# Mutating a minibinder against an EVE domain

The target is an EVE domain-containing protein from Lactobacillales.

Target sequence: MNYWIIPSNPKFYNTKDAFKDLKVVQWQQGRTKSIEIGDIIFIYEGGENQSIIIKSEVIDKDIERHFIDDEPYYVGQQTFNAPWMTLLLIKKYPDNLITFDSLKAVGVKGNIQSPRRIDQKIITQLNL

Starting binder sequence: NYRRLKIRAYRILWRGFQRTVEPRELVRLARELGDRVERRMRSLGSEAEAEALLDRLEEAARDPDPSVDDIERIIDD

A model of the two together, with the target as the first chain:
């Protein structure tokens, strides 16, 4: 089991509204091929918020077809390409709680602009 | 266009069963039933027959608590 941070931009997808209404969404896997079923995904909202908003679990992956009704939460233009992974909601975080600054303080380096694996020590230190 | 029909099949099943089936089981159920619908559509050999099958499935899936047995019966009919 691995832990990941994946960025989401509210200008392109309204992650908070999706997980307000749905327990499960389909997320583009992109170039991240080492994500496995059972892995934990922390969704980081970029833009003005700059904090982790969602803890989720990967319950399916390598899906050719997007069929879950989360299309209404797409805001702007973005790629909509297979393969997909299915994310199950575990926990919602308040804005400004698990901030970019707090992630840097415990050893996360650089900006969060793509999927990144994180050490279990970070999970423990931030009580995620 | 079998890609569009495959997507529609999975959407029908997911929409119908998500109201009463737990997410982990729903992933399994949608995969199992979706694969069966795909095989059935392929054996029918025409888009018109595949769309008619999907129309029947969609109607059955509108039930507030869809029956797996009813869905399977429609697939096999």
């Amino acid at each position: 089991m691995n832990y990941w941070i994946i960025p989401s931009n509210p200008k392109f997808y309204n992650t908070k509204d999706a997980f307000k209404d749905l327990k499960v969404v389909q997320w583009q896997q992109g170039r991240t091929k080492s994500i496995e079923i059972g892995d934990i995904i922390f969704i980081y909202e970029g833009g003005e918020n700059q904090s982790i908003i969602i803890k989720s679990e990967v319950i399916d992956k390598d899906i050719e077809r997007h069929f879950i009704d989360d299309e209404p939460y797409y805001v702007g233009q973005q790629t909509f390409n297979a393969p997909w992974m299915t994310l199950l909601l575990i926990k919602k975080y308040p804005d400004n709680l698990i901030t970019f600054d707090s992630l840097k303080a415990v050893g996360v380096k650089g900006n969060i602009q793509s999927p990144r694996r994180i050490d279990q020590k970070i999970i423990t230190q931030l009580n995620l | 266009n079998y890609r569009r029909l495959k997507i529609r099949a999975y959407r029908i099943l997911w929409r119908g069963f998500q109201r009463t089936v737990e997410p982990r089981e729903l992933v399994r159920l949608a995969r199992e039933l979706g694969d069966r619908v795909e095989r059935r559509m392929r054996s029918l050999g025409s888009e018109a027959e595949a769309e008619a099958l999907l129309d029947r499935l969609e109607e059955a899936a509108r039930d507030p608590d869809p029956s797996v047995d009813d869905i399977e019966r429609i697939i096999d009919d």

Nothing here is measured in a lab: the structures and the effect of each mutation are all computed predictions.

## Contacts at the target's D60, F67 and E57

In the starting design, our first template, binder R31 on helix 2 forms a salt bridge with target D60. Suppose R31L were present: would predicted binding be poorer?

Yes, far poorer, and the mutant cannot be placed reliably on the target. Leucine's pure hydrocarbon may be ill-suited to a spot beside a carboxylate.

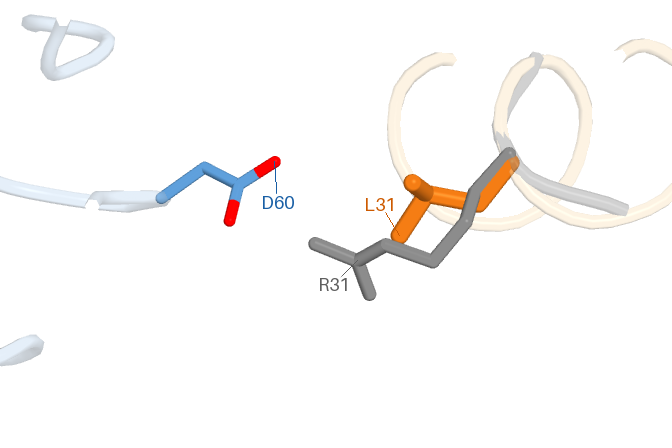
R31L laid onto the template's pose near target D60, with the old side chain gray, the new one orange and target residues blue. In every panel, a dashed line is a polar contact in that particular model; the text follows the consensus of the predictions, so the two can differ.

Binder Y10, on helix 1, rests against target R65 and F67. Is Y10V worth synthesizing for tighter binding?

Probably not; predicted binding looks unchanged. Valine keeps the F67 contact but loses R65, and binder K6 no longer sits near that like charge. A small hydrophobic group seems sufficient here.

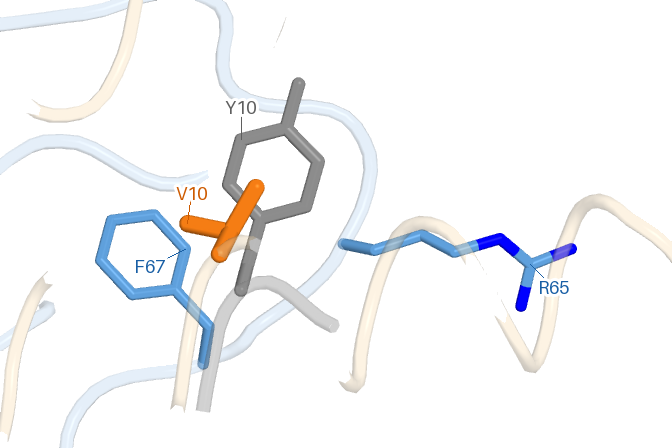
Y10V with target R65 and F67.

Binder R24, on helix 2, makes a salt bridge to target E57. Is R24F a neutral change?

No, it is predicted to be highly detrimental. The ring lies against target E57 and I59, but probably leaves the carboxylate wanting a polar partner.

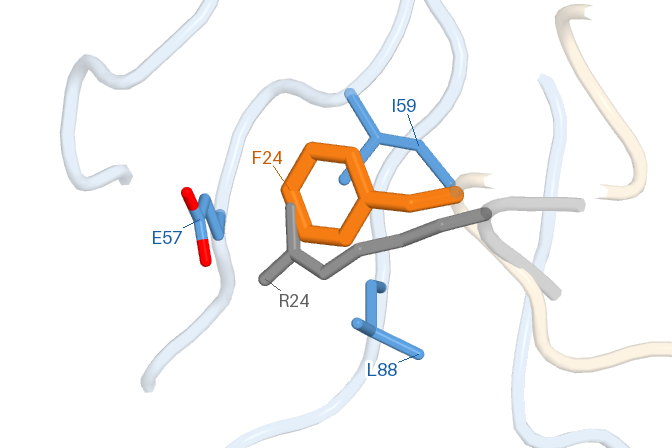
R24F with target E57, I59 and L88.

Does R31E, which reverses the charge paired with target D60, make the binder bind better?

No, predicted binding stays about the same, even though E31 puts a like charge near D60. The salt bridge appears dispensable, and the contacts do not explain why glutamate is tolerated.

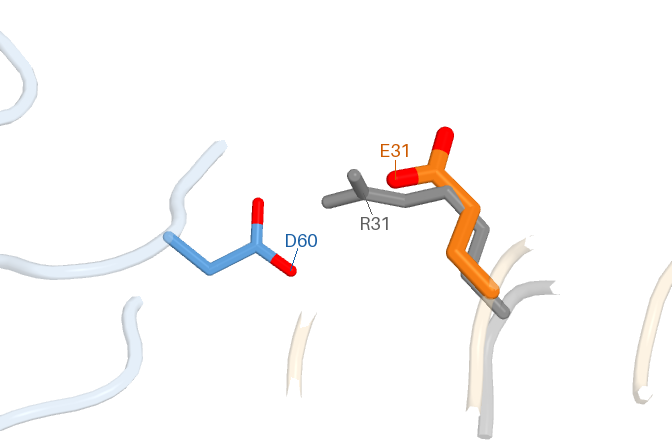
R31E with target D60.

Suppose R24I replaced the arginine that pairs with target E57. Would predicted binding be poorer?

Yes, much poorer. Isoleucine touches only target I59. As with phenylalanine, hydrophobic contact apparently cannot make up for the lost polar link.

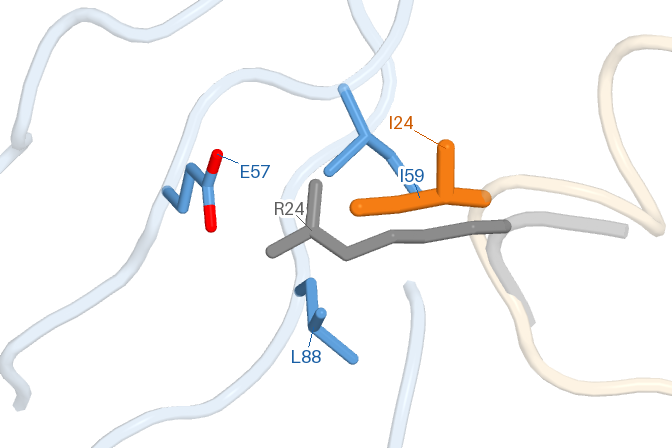
R24I with target E57, I59 and L88.

## Helix 1 along the target's R65 to E71

Binder R11 lies against target F67 and forms a salt bridge with E71. Is R11K worth synthesizing?

Yes, likely so: predicted binding improves. Lysine keeps both contacts and adds a salt bridge to target D69, perhaps because its compact charged tip fits between the two carboxylates. This mutant becomes the template.

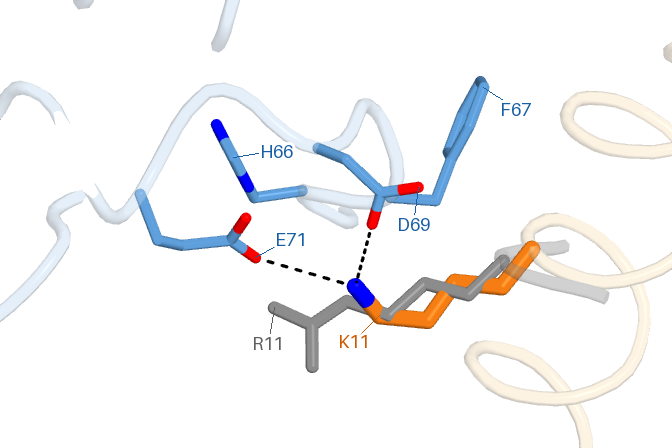
R11K with target H66, F67, D69 and E71.

Binder I7 packs against target R65. Is I7E neutral for binding?

No, it is predicted to be detrimental. Glutamate still touches R65 but forms no salt bridge, and binder K11 loses its bridge to target D69. The new acid may draw K11 away, or simply pack less well.

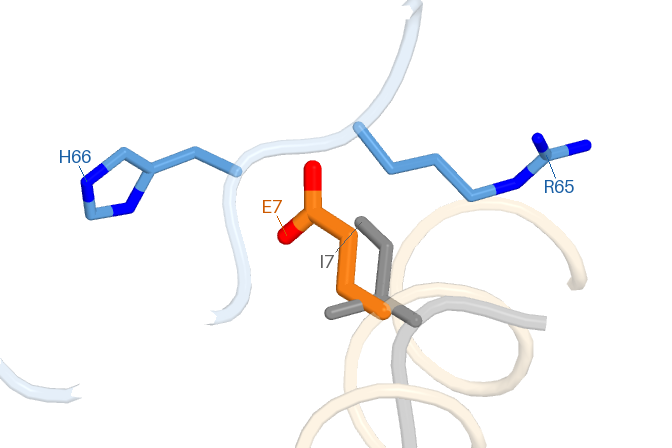
I7E with target R65 and H66.

Binder R15 both packs against target D69 and forms a salt bridge with it. Does R15H improve binding?

No, predicted binding is far worse. Histidine offers D69 only a hydrogen bond, and binder K11 loses its bridge to D69 too. This aspartate seems to need a longer, reliably positive partner.

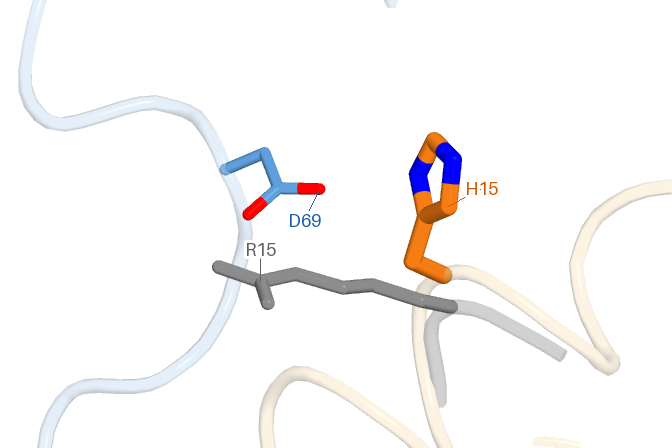
R15H with target D69.

## Helix 2 and the tryptophan of helix 1

Suppose R24N put a small amide in place of the arginine bridging to target E57. Would predicted binding be poorer?

Yes, by a wide margin, and no dependable binding arrangement emerges. Asparagine is polar but probably too short to reach E57.

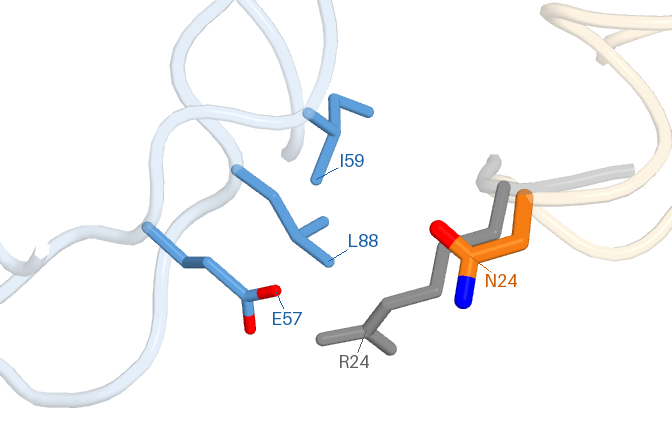
R24N laid onto the template's pose near target E57, I59 and L88.

Is R31N, which changes the arginine paired with target D60, worth synthesizing?

No, it is predicted to bind far worse. The binder docks differently, with N31 touching target L22 and V24 and hydrogen-bonding to the backbone of target K23 and V24. Since glutamate is tolerated, lost positive charge alone is an unlikely explanation.

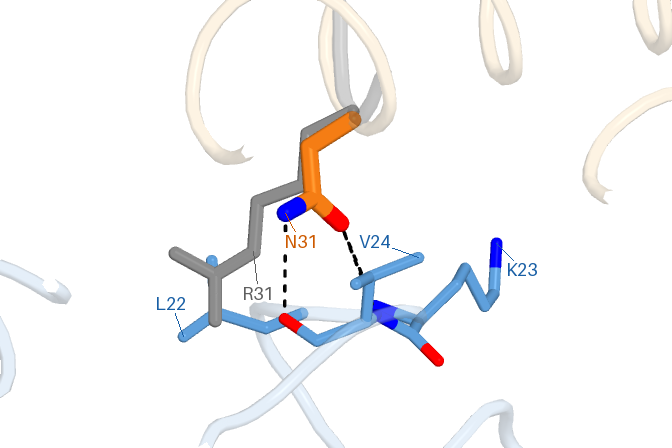
R31N with target L22, K23 and V24, the template laid onto the mutant's pose.

Binder W14 nestles against target V24, F67 and I68. Is W14Q neutral?

No, it is predicted to be very damaging, and the model finds no convincing placement for the binder. A smaller, polar side chain presumably cannot cover this hydrophobic patch.

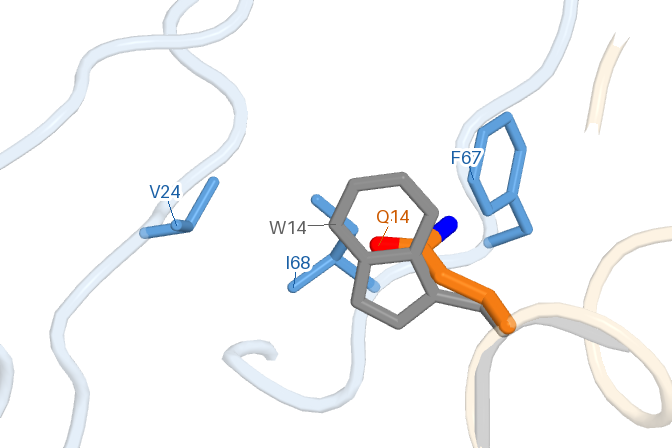
W14Q laid onto the template's pose near target V24, F67 and I68.

Does W14V, a hydrophobic replacement facing the same target V24, F67 and I68, improve binding?

No, predicted binding is far worse, again without a trustworthy docking. Hydrophobicity alone seems insufficient; the patch likely needs the broad surface of the indole ring.

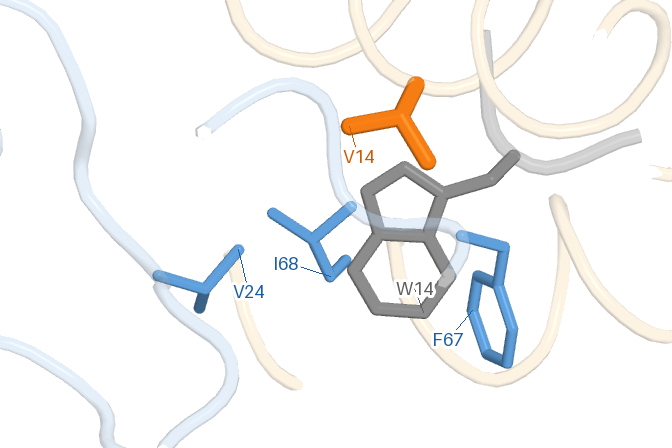
W14V with target V24, F67 and I68.

Binder V27, on helix 2, touches target I59 and D60. Suppose V27A were present: would predicted binding be poorer?

No, about as good as before. Alanine keeps only I59, while binder K11 gains a hydrogen bond to the backbone of target F67. Valine's extra bulk appears to add little, and the template keeps V27.

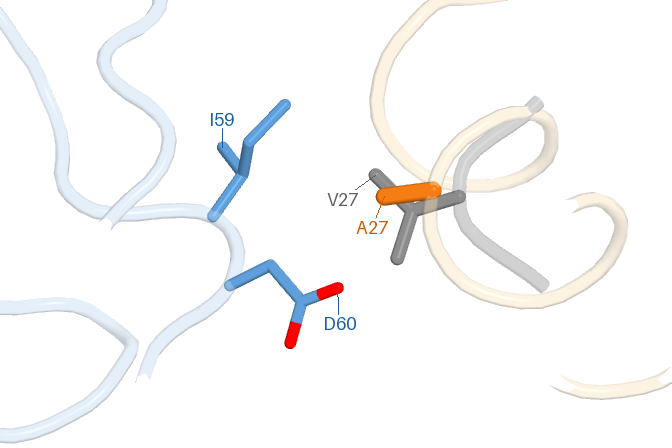
V27A with target I59 and D60.

## The target's R65 and the surface under helix 2

Binder K6, on helix 1, lies against target R65, positive beside positive. Is K6D worth synthesizing?

Yes, likely worth it, as predicted binding improves. Aspartate keeps the contact and forms a salt bridge with R65. Turning repulsion into attraction probably explains the gain, even though binder R42 now sits near that arginine. The template becomes K6D+R11K.

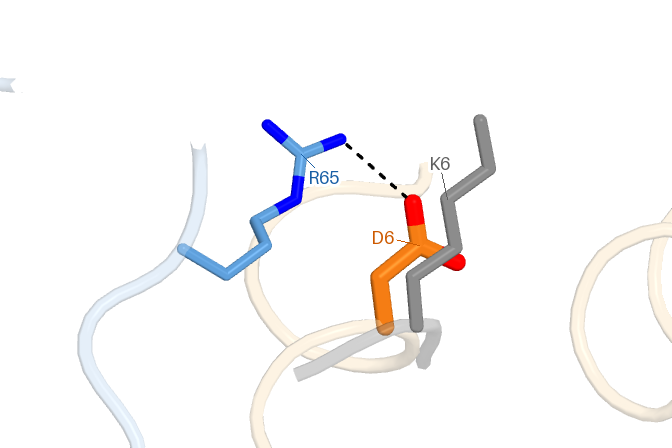
K6D with target R65.

In this template, binder R31 bridges to target D60 and hydrogen-bonds to the backbone of target K61. Is R31H neutral?

Yes, it is predicted to be neutral. Histidine loses the K61 bond but packs against D60 and hydrogen-bonds to it. Some polar side chains seem able to stand in for arginine, although asparagine's result on the earlier template shows that polarity is no guarantee.

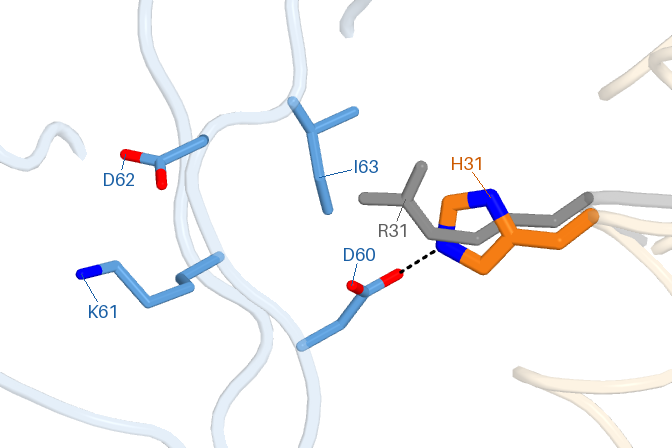
R31H with target D60, K61, D62 and I63.

Binder P23, on helix 2, sits against target V24 and L88. Does P23V improve binding?

No, predicted binding stays about the same. Valine holds both contacts, suggesting that a compact nonpolar group suffices. Elsewhere, binder R3 touches target R65, binder R24 touches target L88, and binder K11 bonds to the target's F67 backbone, while binder R31 loses its backbone bond to target K61.

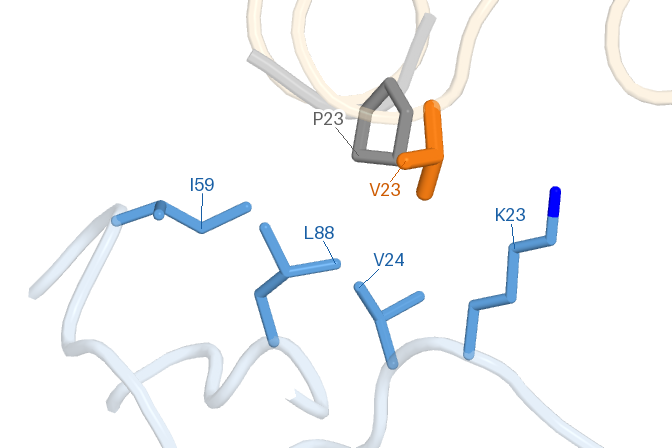
P23V with target K23, V24, I59 and L88.

Suppose V27S put a hydroxyl where valine meets target I59 and D60. Would predicted binding be poorer?

No, it is about as good. Serine retains only I59; binder R3 gains contact with target R65, and binder K11 bonds to the target's F67 backbone. Together with alanine, this suggests that position 27 accepts small residues, polar or not.

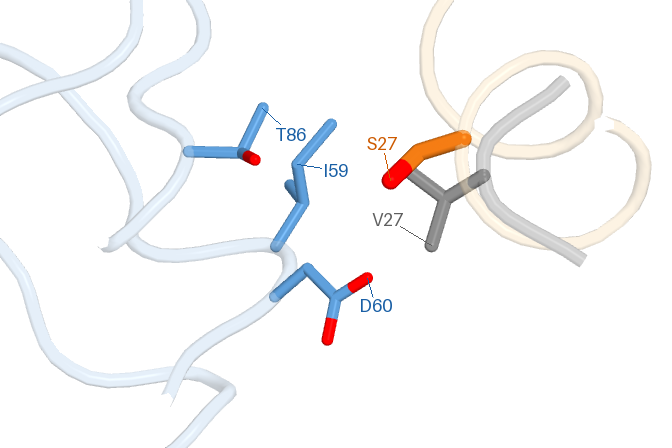
V27S with target I59, D60 and T86.

Binder R24 now both bridges to target E57 and packs against I59. Is R24Y worth synthesizing?

Probably not; predicted binding looks unchanged. Tyrosine lies against both residues and hydrogen-bonds to E57, and binder K11 again bonds to the target's F67 backbone. The contrast with phenylalanine suggests that a polar tip reaching E57 matters more than charge, although the two are tested on different templates.

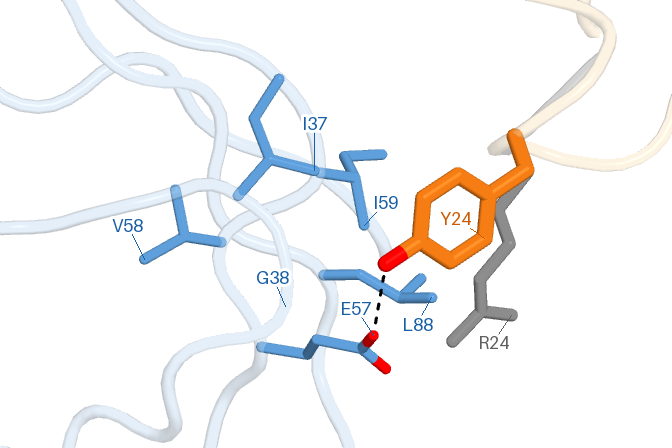
R24Y with target I37, G38, E57, V58, I59 and L88.

## What this target wants from a binder

The best design is K6D+R11K. It has a confidently modelled interface and is predicted to bind far better than the starting design.

Final binder sequence: NYRRLDIRAYKILWRGFQRTVEPRELVRLARELGDRVERRMRSLGSEAEAEALLDRLEEAARDPDPSVDDIERIIDD

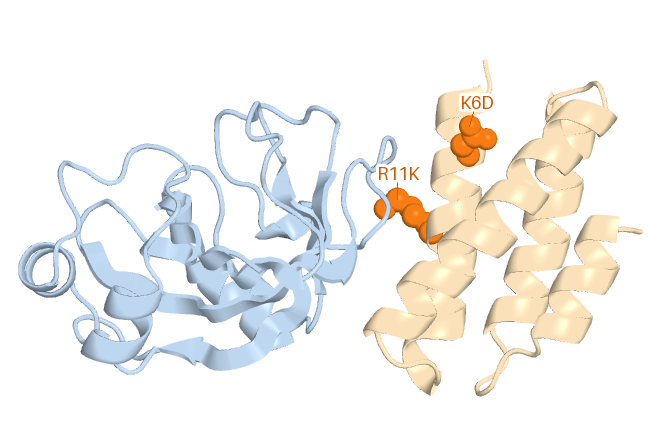
The final complex, with the target pale blue, the binder pale orange and the side chains that differ from the start as orange spheres.

On helix 1, the predictions favor a large hydrophobic anchor with matched charges around it. Binder W14 covers target V24, F67 and I68, and neither valine nor glutamine can replace it. Lysine at binder position 11 pairs with target D69 and E71, arginine at 15 also holds D69, and aspartate at 6 complements target R65. An acid is not favored everywhere near R65, however: position 7 does better with isoleucine than glutamate.

On helix 2, the predictions favor a long side chain with a polar tip at binder position 24, arginine or tyrosine, reaching target E57. Position 31, beside target D60, accepts arginine, histidine or glutamate, so its charge seems secondary. Positions 23 and 27, like 10 on helix 1, tolerate the compact replacements tried but gain nothing from them.

The predictions argue against shrinking W14, against histidine at 15, against nonpolar or short side chains at 24, and against leucine or asparagine at 31.